The target is a TOBE-like domain-containing protein from Comamonadaceae.

Target sequence: MADFVGKVNRLDAVAEGGHWFRCGDKRLQCVPGAGTEFRPGSAVSLYLRPEDRVVGAAVQDDPLQCAGTVRHIEFLGGNCLAEIDVDGLGGQPLQLQYSLNQMDEFGVREGTRVRFALRADRLRVFAAGAAA

Starting minibinder sequence: GYISSEKAEEFLNELEKLLKEYGMEEKAGWTPALREQKGPIRVRFYKQDEDTIYIIIKMGEGFLPLLLNEKDEKEKEAAEKIKELYEKFKEEN

Folding the sequences together gives this model.
Amino acid sequence: MADFVGKVNRLDAVAEGGHWFRCGDKRLQCVPGAGTEFRPGSAVSLYLRPEDRVVGAAVQDDPLQCAGTVRHIEFLGGNCLAEIDVDGLGGQPLQLQYSLNQMDEFGVREGTRVRFALRADRLRVFAAGAAA
Amino acid sequence: GYISSEKAEEFLNELEKLLKEYGMEEKAGWTPALREQKGPIRVRFYKQDEDTIYIIIKMGEGFLPLLLNEKDEKEKEAAEKIKELYEKFKEEN
């Protein structure tokens, strides 16, 4: 189990081999590390911090692009934590961090649509039920 | 911008040397399996957040995401060198 003081997203997924993991309808590629050792069909947990996301123009070219609807916003002072109902992620929400400037720039408010990508270099992969 | 299939192996060799020089192979997810991809290499450069450069390198079904912090002198220098390398190898559309 990860022993950090921050929030972390956990997603249930299934390994497809070769650094590929299926989460709901999305096929995600994680950058290599120990993750290449999961057999196809193995249940895994993917971990991602709320700040480890891609926003803005880069999203259009990112293979890990996602879209979703902002369900709830928790203000944290100089930024927010937005809970996103993500299209095609098997009903699993994500919490993403946005600065106040980014909230204005991208229109991040409850009920709005947002586009983002998951940072492939920050997705951590563990066997289901293992400590992160 | 892109790098042709003919130049892909040479570009990847030089990129690997550059990433090794800066100690960034693991950060970039560099593996031997990437060299098994076929086709041209597509490269895009984006600003991500105020101080970050996102370099997306795609080939075949794989990609290399490089998110480099411009306030880290080593990472800033690496980003500049990668851009110079890309300019050396890129094809005009």

All structures and binding effects described here are computed, not measured.

Round 1. What does E26I/Q48M/F63Y do to the starting binder?

Prediction: binding is essentially unchanged. On the binder's third strand, Y63 keeps phenylalanine's packing against target Q29, P63, L64 and A120, and adds a backbone hydrogen bond to Q29. Binder M48 cannot repeat glutamine's hydrogen bond to the target V55 backbone, while position 26 stays marginal. Gains and losses may cancel, and the starting design remains the incumbent.

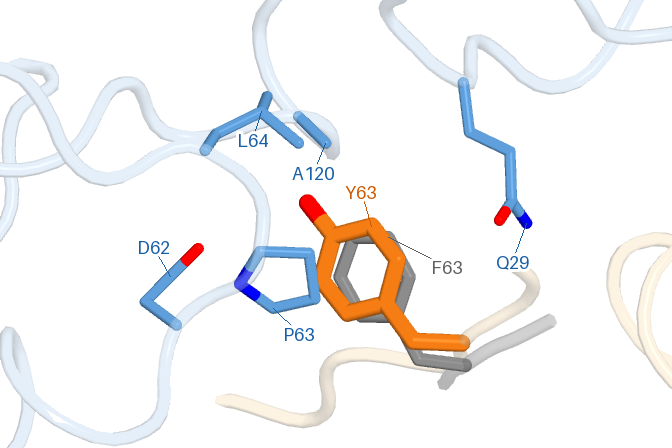
F63Y beside target Q29, P63, L64 and A120, with the old side chain gray, the new one orange and target residues blue. Throughout, dashed lines are the polar contacts of just the one model drawn; the text goes by what most predictions agree on, which may be fewer bonds.

Round 2. How does G29Y/Q48T/Y54F, spanning the second helix and two strands, compare?

Prediction: binding is much weaker, and no reliable pose emerges. In the incumbent, binder Q48 hydrogen-bonds to the target V55 backbone and binder Y54 to target D62. Threonine may be too short for the first bond, and phenylalanine lacks the hydroxyl for the second, but neither substitution is separated from the added bulk at 29.

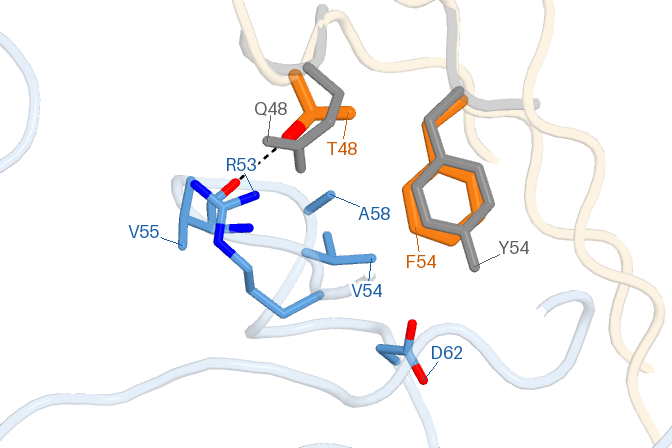
Y54F and Q48T near target V54, V55, A58 and D62.

Round 3. What follows from A28F/P65F/L67M?

Prediction: binding is greatly reduced, with no dependable placement of the binder. Its A28 and P65 only graze the target, while its L67 rests against target R119. Two new rings might crowd the interface or the binder's own fold, though the contacts cannot settle this.

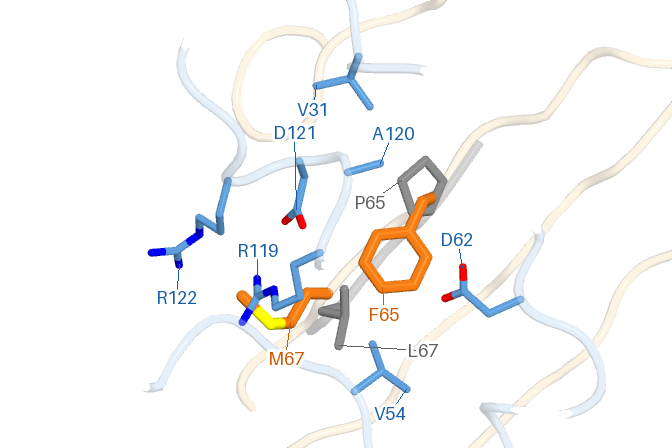
P65F and L67M, overlaid on the earlier pose, near target V31, R119, A120 and D121.

Round 4. What is the effect of L67K alone, on the third strand?

Prediction: this variant binds far more weakly. Lysine still lies against target R119, as leucine did, but now puts one positive charge beside another. Binder K27 also approaches R119 while pairing with target D121, and binder D49 loses its bonds to target R53 and Q102. Repulsion is a likely cause, suggesting that position 67 should stay uncharged.

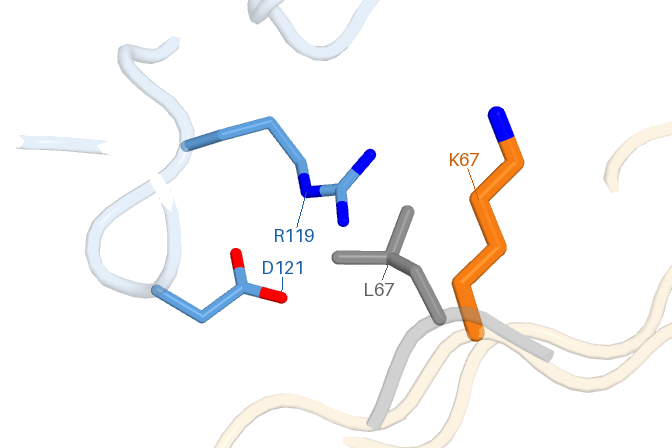
L67K beside target R119 and D121.

Round 5. How does the binder fare with T31A/Y54D/F63M?

Prediction: binding is severely impaired, and the pose is uncertain. Binder T31 has no stable contact to lose, but the other substitutions remove two interface rings. Aspartate at 54 would bring a negative charge toward target D62, and methionine at 63 may cover target P63 and L64 less well. The incumbent stays.

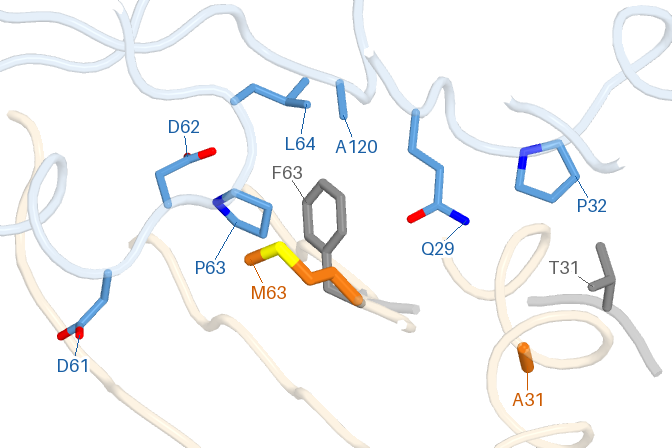
F63M and T31A, overlaid on the earlier pose, near target Q29, P32, P63 and L64.

Round 6. What happens with A33L, in the second helix?

Prediction: the design binds much more tightly. Alanine makes no lasting contact, whereas leucine reaches target H19, Q29 and P32, probably burying ring surfaces that a methyl group leaves exposed. Elsewhere, binder W30 gains packing on target D121, binder E61 forms a salt bridge with target R27, and the binder F63 backbone hydrogen-bonds to target Q29. This variant becomes the incumbent.

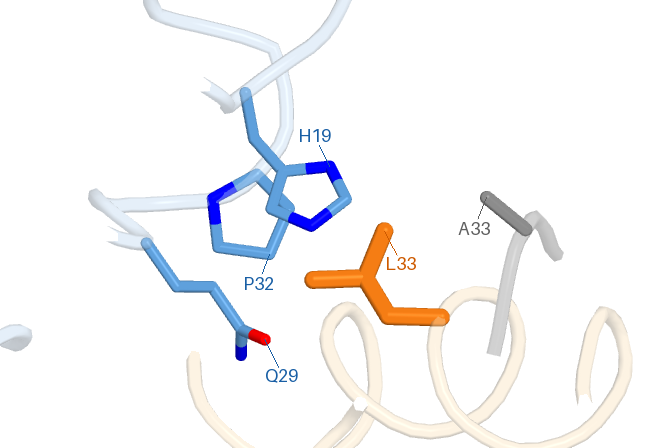
A33L beside target H19, Q29 and P32, with the old binder overlaid on the new pose.

Round 7. With L33 in place, what does G29I/D49W/I56R do?

Prediction: binding is much weaker. In a binder loop, W49 lies against target V55, Q102, E105 and F106 but gives up aspartate's salt bridge to R53 and hydrogen bond to Q102. Binder R56 pairs with target D62 in place of isoleucine's packing on D61, and binder K58 loses its bond to the D61 backbone. The new contacts apparently fail to repay the old ones, though I29 may also contribute.

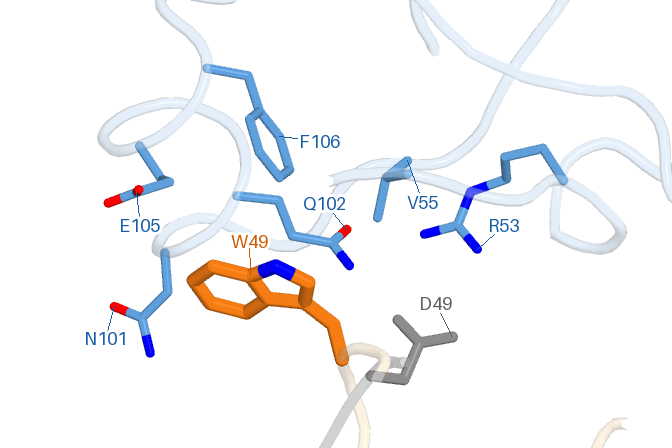
D49W among target R53, V55, Q102, E105 and F106.

Round 8. How does K27Y/L66I/L67F compare with the incumbent?

Prediction: binding is improved. Binder F67 extends leucine's contact with target R119 to include V54 and D121, plausibly because a flat, neutral ring suits the face of an arginine. Binder Y27 trades a salt bridge with target D121 for a glancing touch, and position 66 has no steady contact before or after. F67 is the likeliest contributor, but it is not isolated. All three substitutions enter the incumbent.

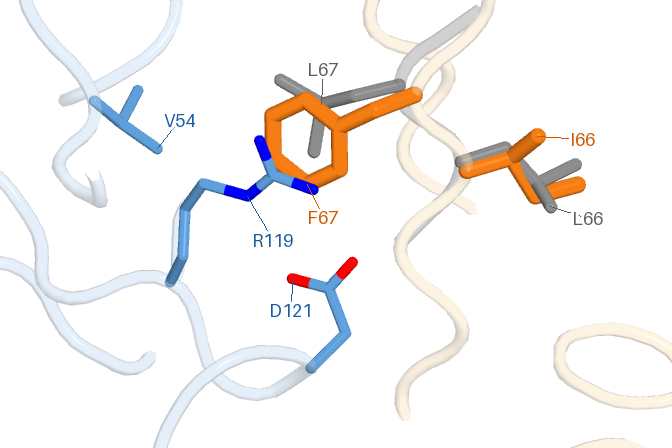
L67F and L66I near target V54, R119 and D121.

Round 9. What comes of W30R/L33F/F63S?

Prediction: binding is sharply reduced. Binder W30 spreads across target C30, V31, P32, A120 and D121, of which arginine keeps only V31. Binder S63 retains target P63 but loses Q29 and L64, and binder F33 shifts from target H19 and P32 to Q29. The loss of so much nonpolar packing probably explains the decline.

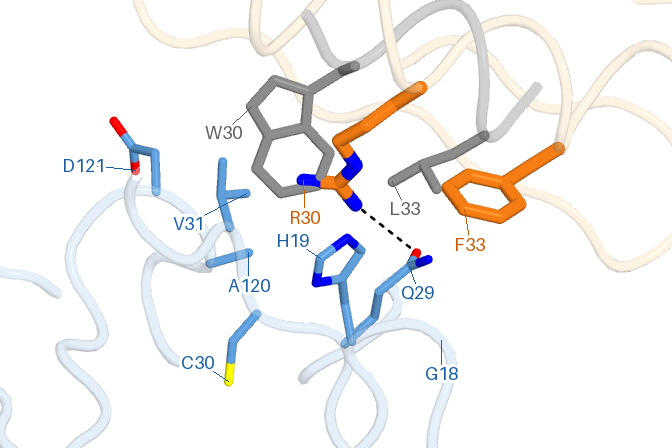
W30R and L33F near target H19, Q29, C30, V31 and A120.

Round 10. What about L33F/R44Q/E61A?

Prediction: this combination impairs binding. Binder F33 meets target H19 and P32 just as leucine does, and Q44, on the first strand, settles against target D61, which arginine only brushed. With alanine at binder loop position 61, the backbone hydrogen bond to target Q29 disappears, although binder F63 gains one. The contacts offer no clear explanation.

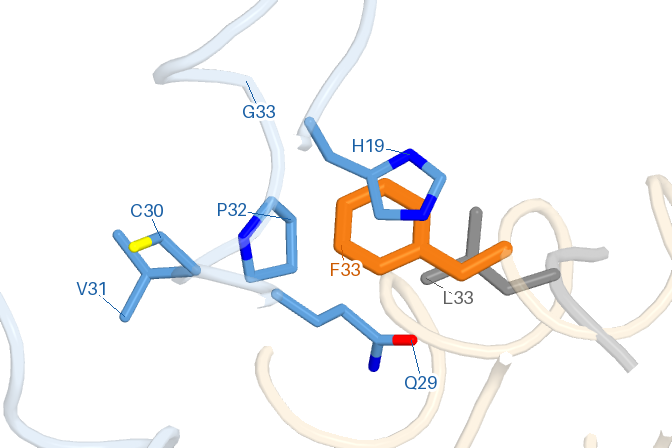
L33F beside target H19, Q29 and P32.

Round 11. What does Y46K do on the first strand?

Prediction: the variant binds more weakly. Tyrosine covers target A57, A58 and D61 and hydrogen-bonds to D61. Lysine instead bonds to the backbone of A58 and Q60 and packs only on A58, while binder W30 and L33 slip off target P32. Despite the acidic neighbor, this short target helix seems better served by a hydroxyl-bearing ring than by a positive charge.

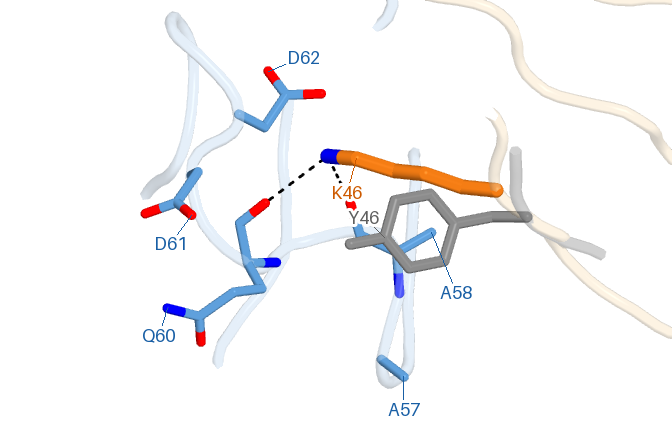
Y46K beside target A57, A58, Q60 and D61.

Round 12. Where does L33N/K58Q/F63Y leave the design?

Prediction: binding is weaker. Binder N33 hydrogen-bonds to target H19 but loses P32, as does binder W30. On the second strand, Q58 lacks lysine's bond to the target D61 backbone. Binder Y63 keeps the ring's contacts and adds target A120. Since tyrosine was tolerated in round 1, the other two substitutions are the likelier causes.

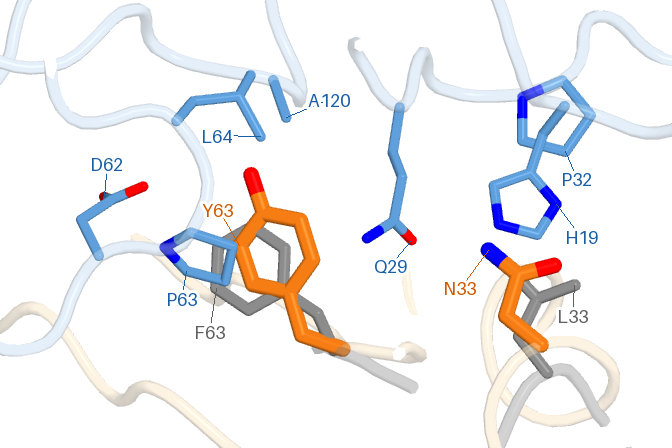
F63Y and L33N near target H19, Q29, P32, P63 and L64.

Round 13. What is the result of E26I/E61H/P65E?

Prediction: binding is greatly reduced, and no convincing pose is found. Binder E26 has no regular partner, and binder E61 bonds to target Q29 through its backbone. Binder P65 skims target A120 and D121, so glutamate there could repel D121. Losing proline might also alter the strand, as it might have in round 3.

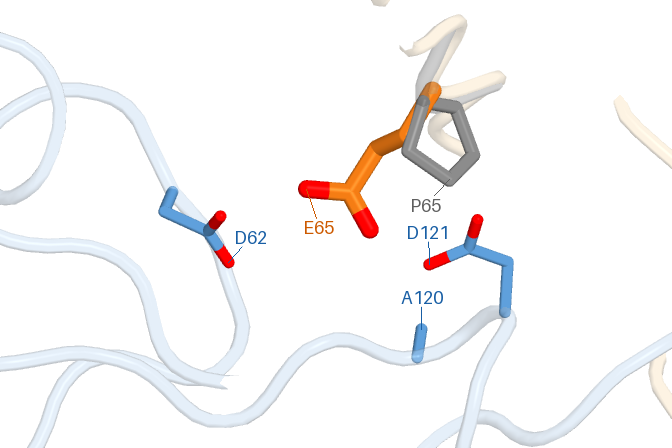
P65E, overlaid on the earlier pose, near target D62, A120 and D121.

Round 14. What does Y27A, in the second helix, change?

Prediction: binding stays about the same. Tyrosine only grazes target R119 and D121, and alanine makes no persistent contact. The ring at 27 therefore seems dispensable and an unlikely source of the gain in round 8. The incumbent keeps Y27.

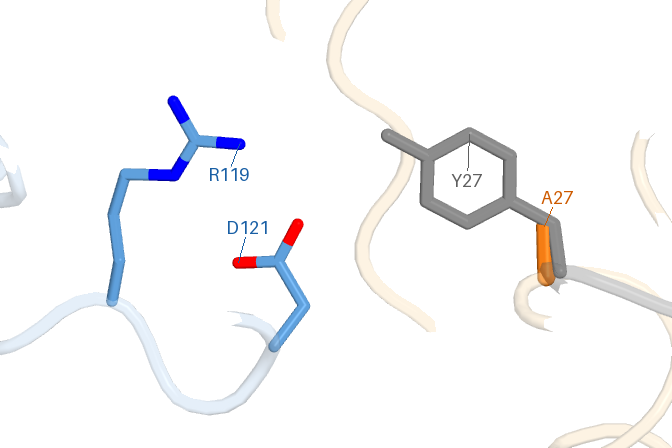
Y27A near target R119 and D121.

Round 15. How does G29I/W30V/R44D fare?

Prediction: the design binds far more weakly. Binder V30 holds only target V31 out of tryptophan's broad patch, echoing round 9, and I29 does no more than brush target P32, G33 and A34. Binder D44 sets a negative charge near target D61. Lost packing and repulsion are both plausible causes.

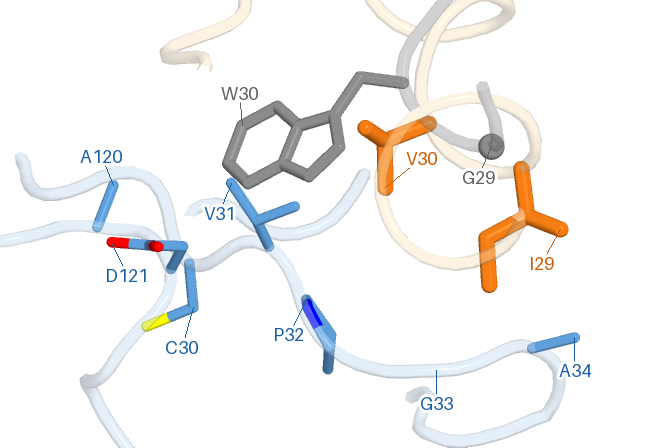
W30V and G29I near target C30, V31, P32, A120 and D121.

Round 16. What happens with Y27W/R44A/Y46F?

Prediction: binding is strongly impaired. Binder F46 preserves the packing on target A57, A58 and D61 but loses the hydrogen bond to D61. A44 removes a positive charge near that same aspartate, while binder W27 gains contact with target D121. Leaving D61 with fewer polar partners may be costly, although no single substitution can be blamed.

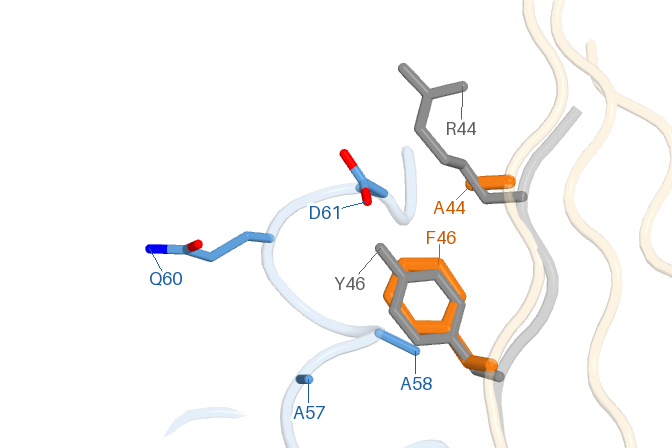
Y46F and R44A near target A57, A58 and D61.

Round 17. What does E26M/D49P/Y54F do?

Prediction: binding is much weaker, with no trustworthy pose. Binder position 26 has no steady contact at stake. Proline at 49, however, cannot make aspartate's bonds to target R53 and Q102, and F54 cannot hydrogen-bond to target D62. These polar links may help fix the binder's orientation.

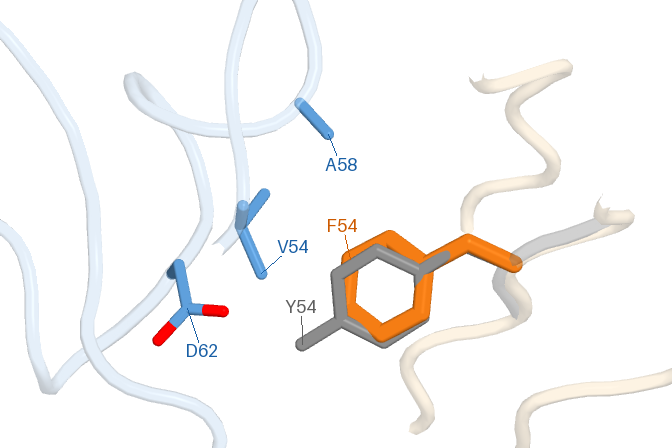
Y54F, overlaid on the earlier pose, near target V54, A58 and D62.

The best design is the round 8 incumbent, K27Y/A33L/L66I/L67F relative to the start. Its predicted binding is much stronger than the starting design's, and its interface is modelled with confidence.

Final sequence: GYISSEKAEEFLNELEKLLKEYGMEEYAGWTPLLREQKGPIRVRFYKQDEDTIYIIIKMGEGFLPIFLNEKDEKEKEAAEKIKELYEKFKEEN

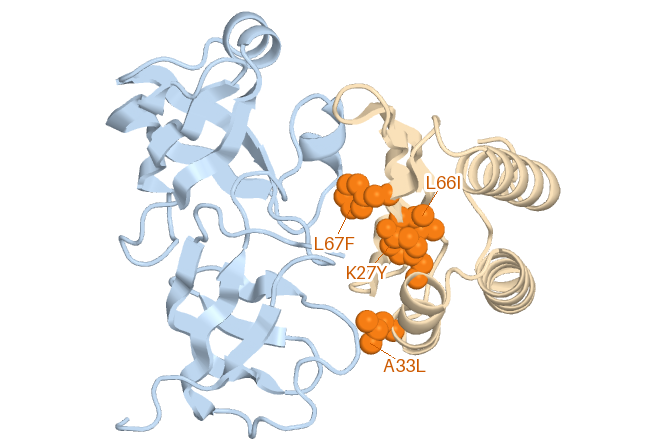
The final complex, with the target pale blue, the binder pale orange and side chains that differ from the start as orange spheres.

The predictions favor a binder that combines nonpolar packing with well-placed polar groups. Its second helix carries W30 across target C30, V31, P32, A120 and D121, and L33 against H19 and P32, the clearest single gain. Its third strand offers a ring at 63 to target Q29, P63 and L64, and an uncharged side chain at 67, phenylalanine in the best design, to R119. Binder position 27 accepts tyrosine or alanine.

On the polar side, the models favor binder Y46 and Y54 with their hydroxyls toward target D61 and D62, K58 and Q48 bonding to the target backbone, and D49 paired with target R53. They argue against lysine at 46 or 67. Less certainly, because these substitutions came in groups, they discourage replacing W30 or P65, enlarging G29, removing the tyrosine hydroxyls, or placing acids near the target's aspartates.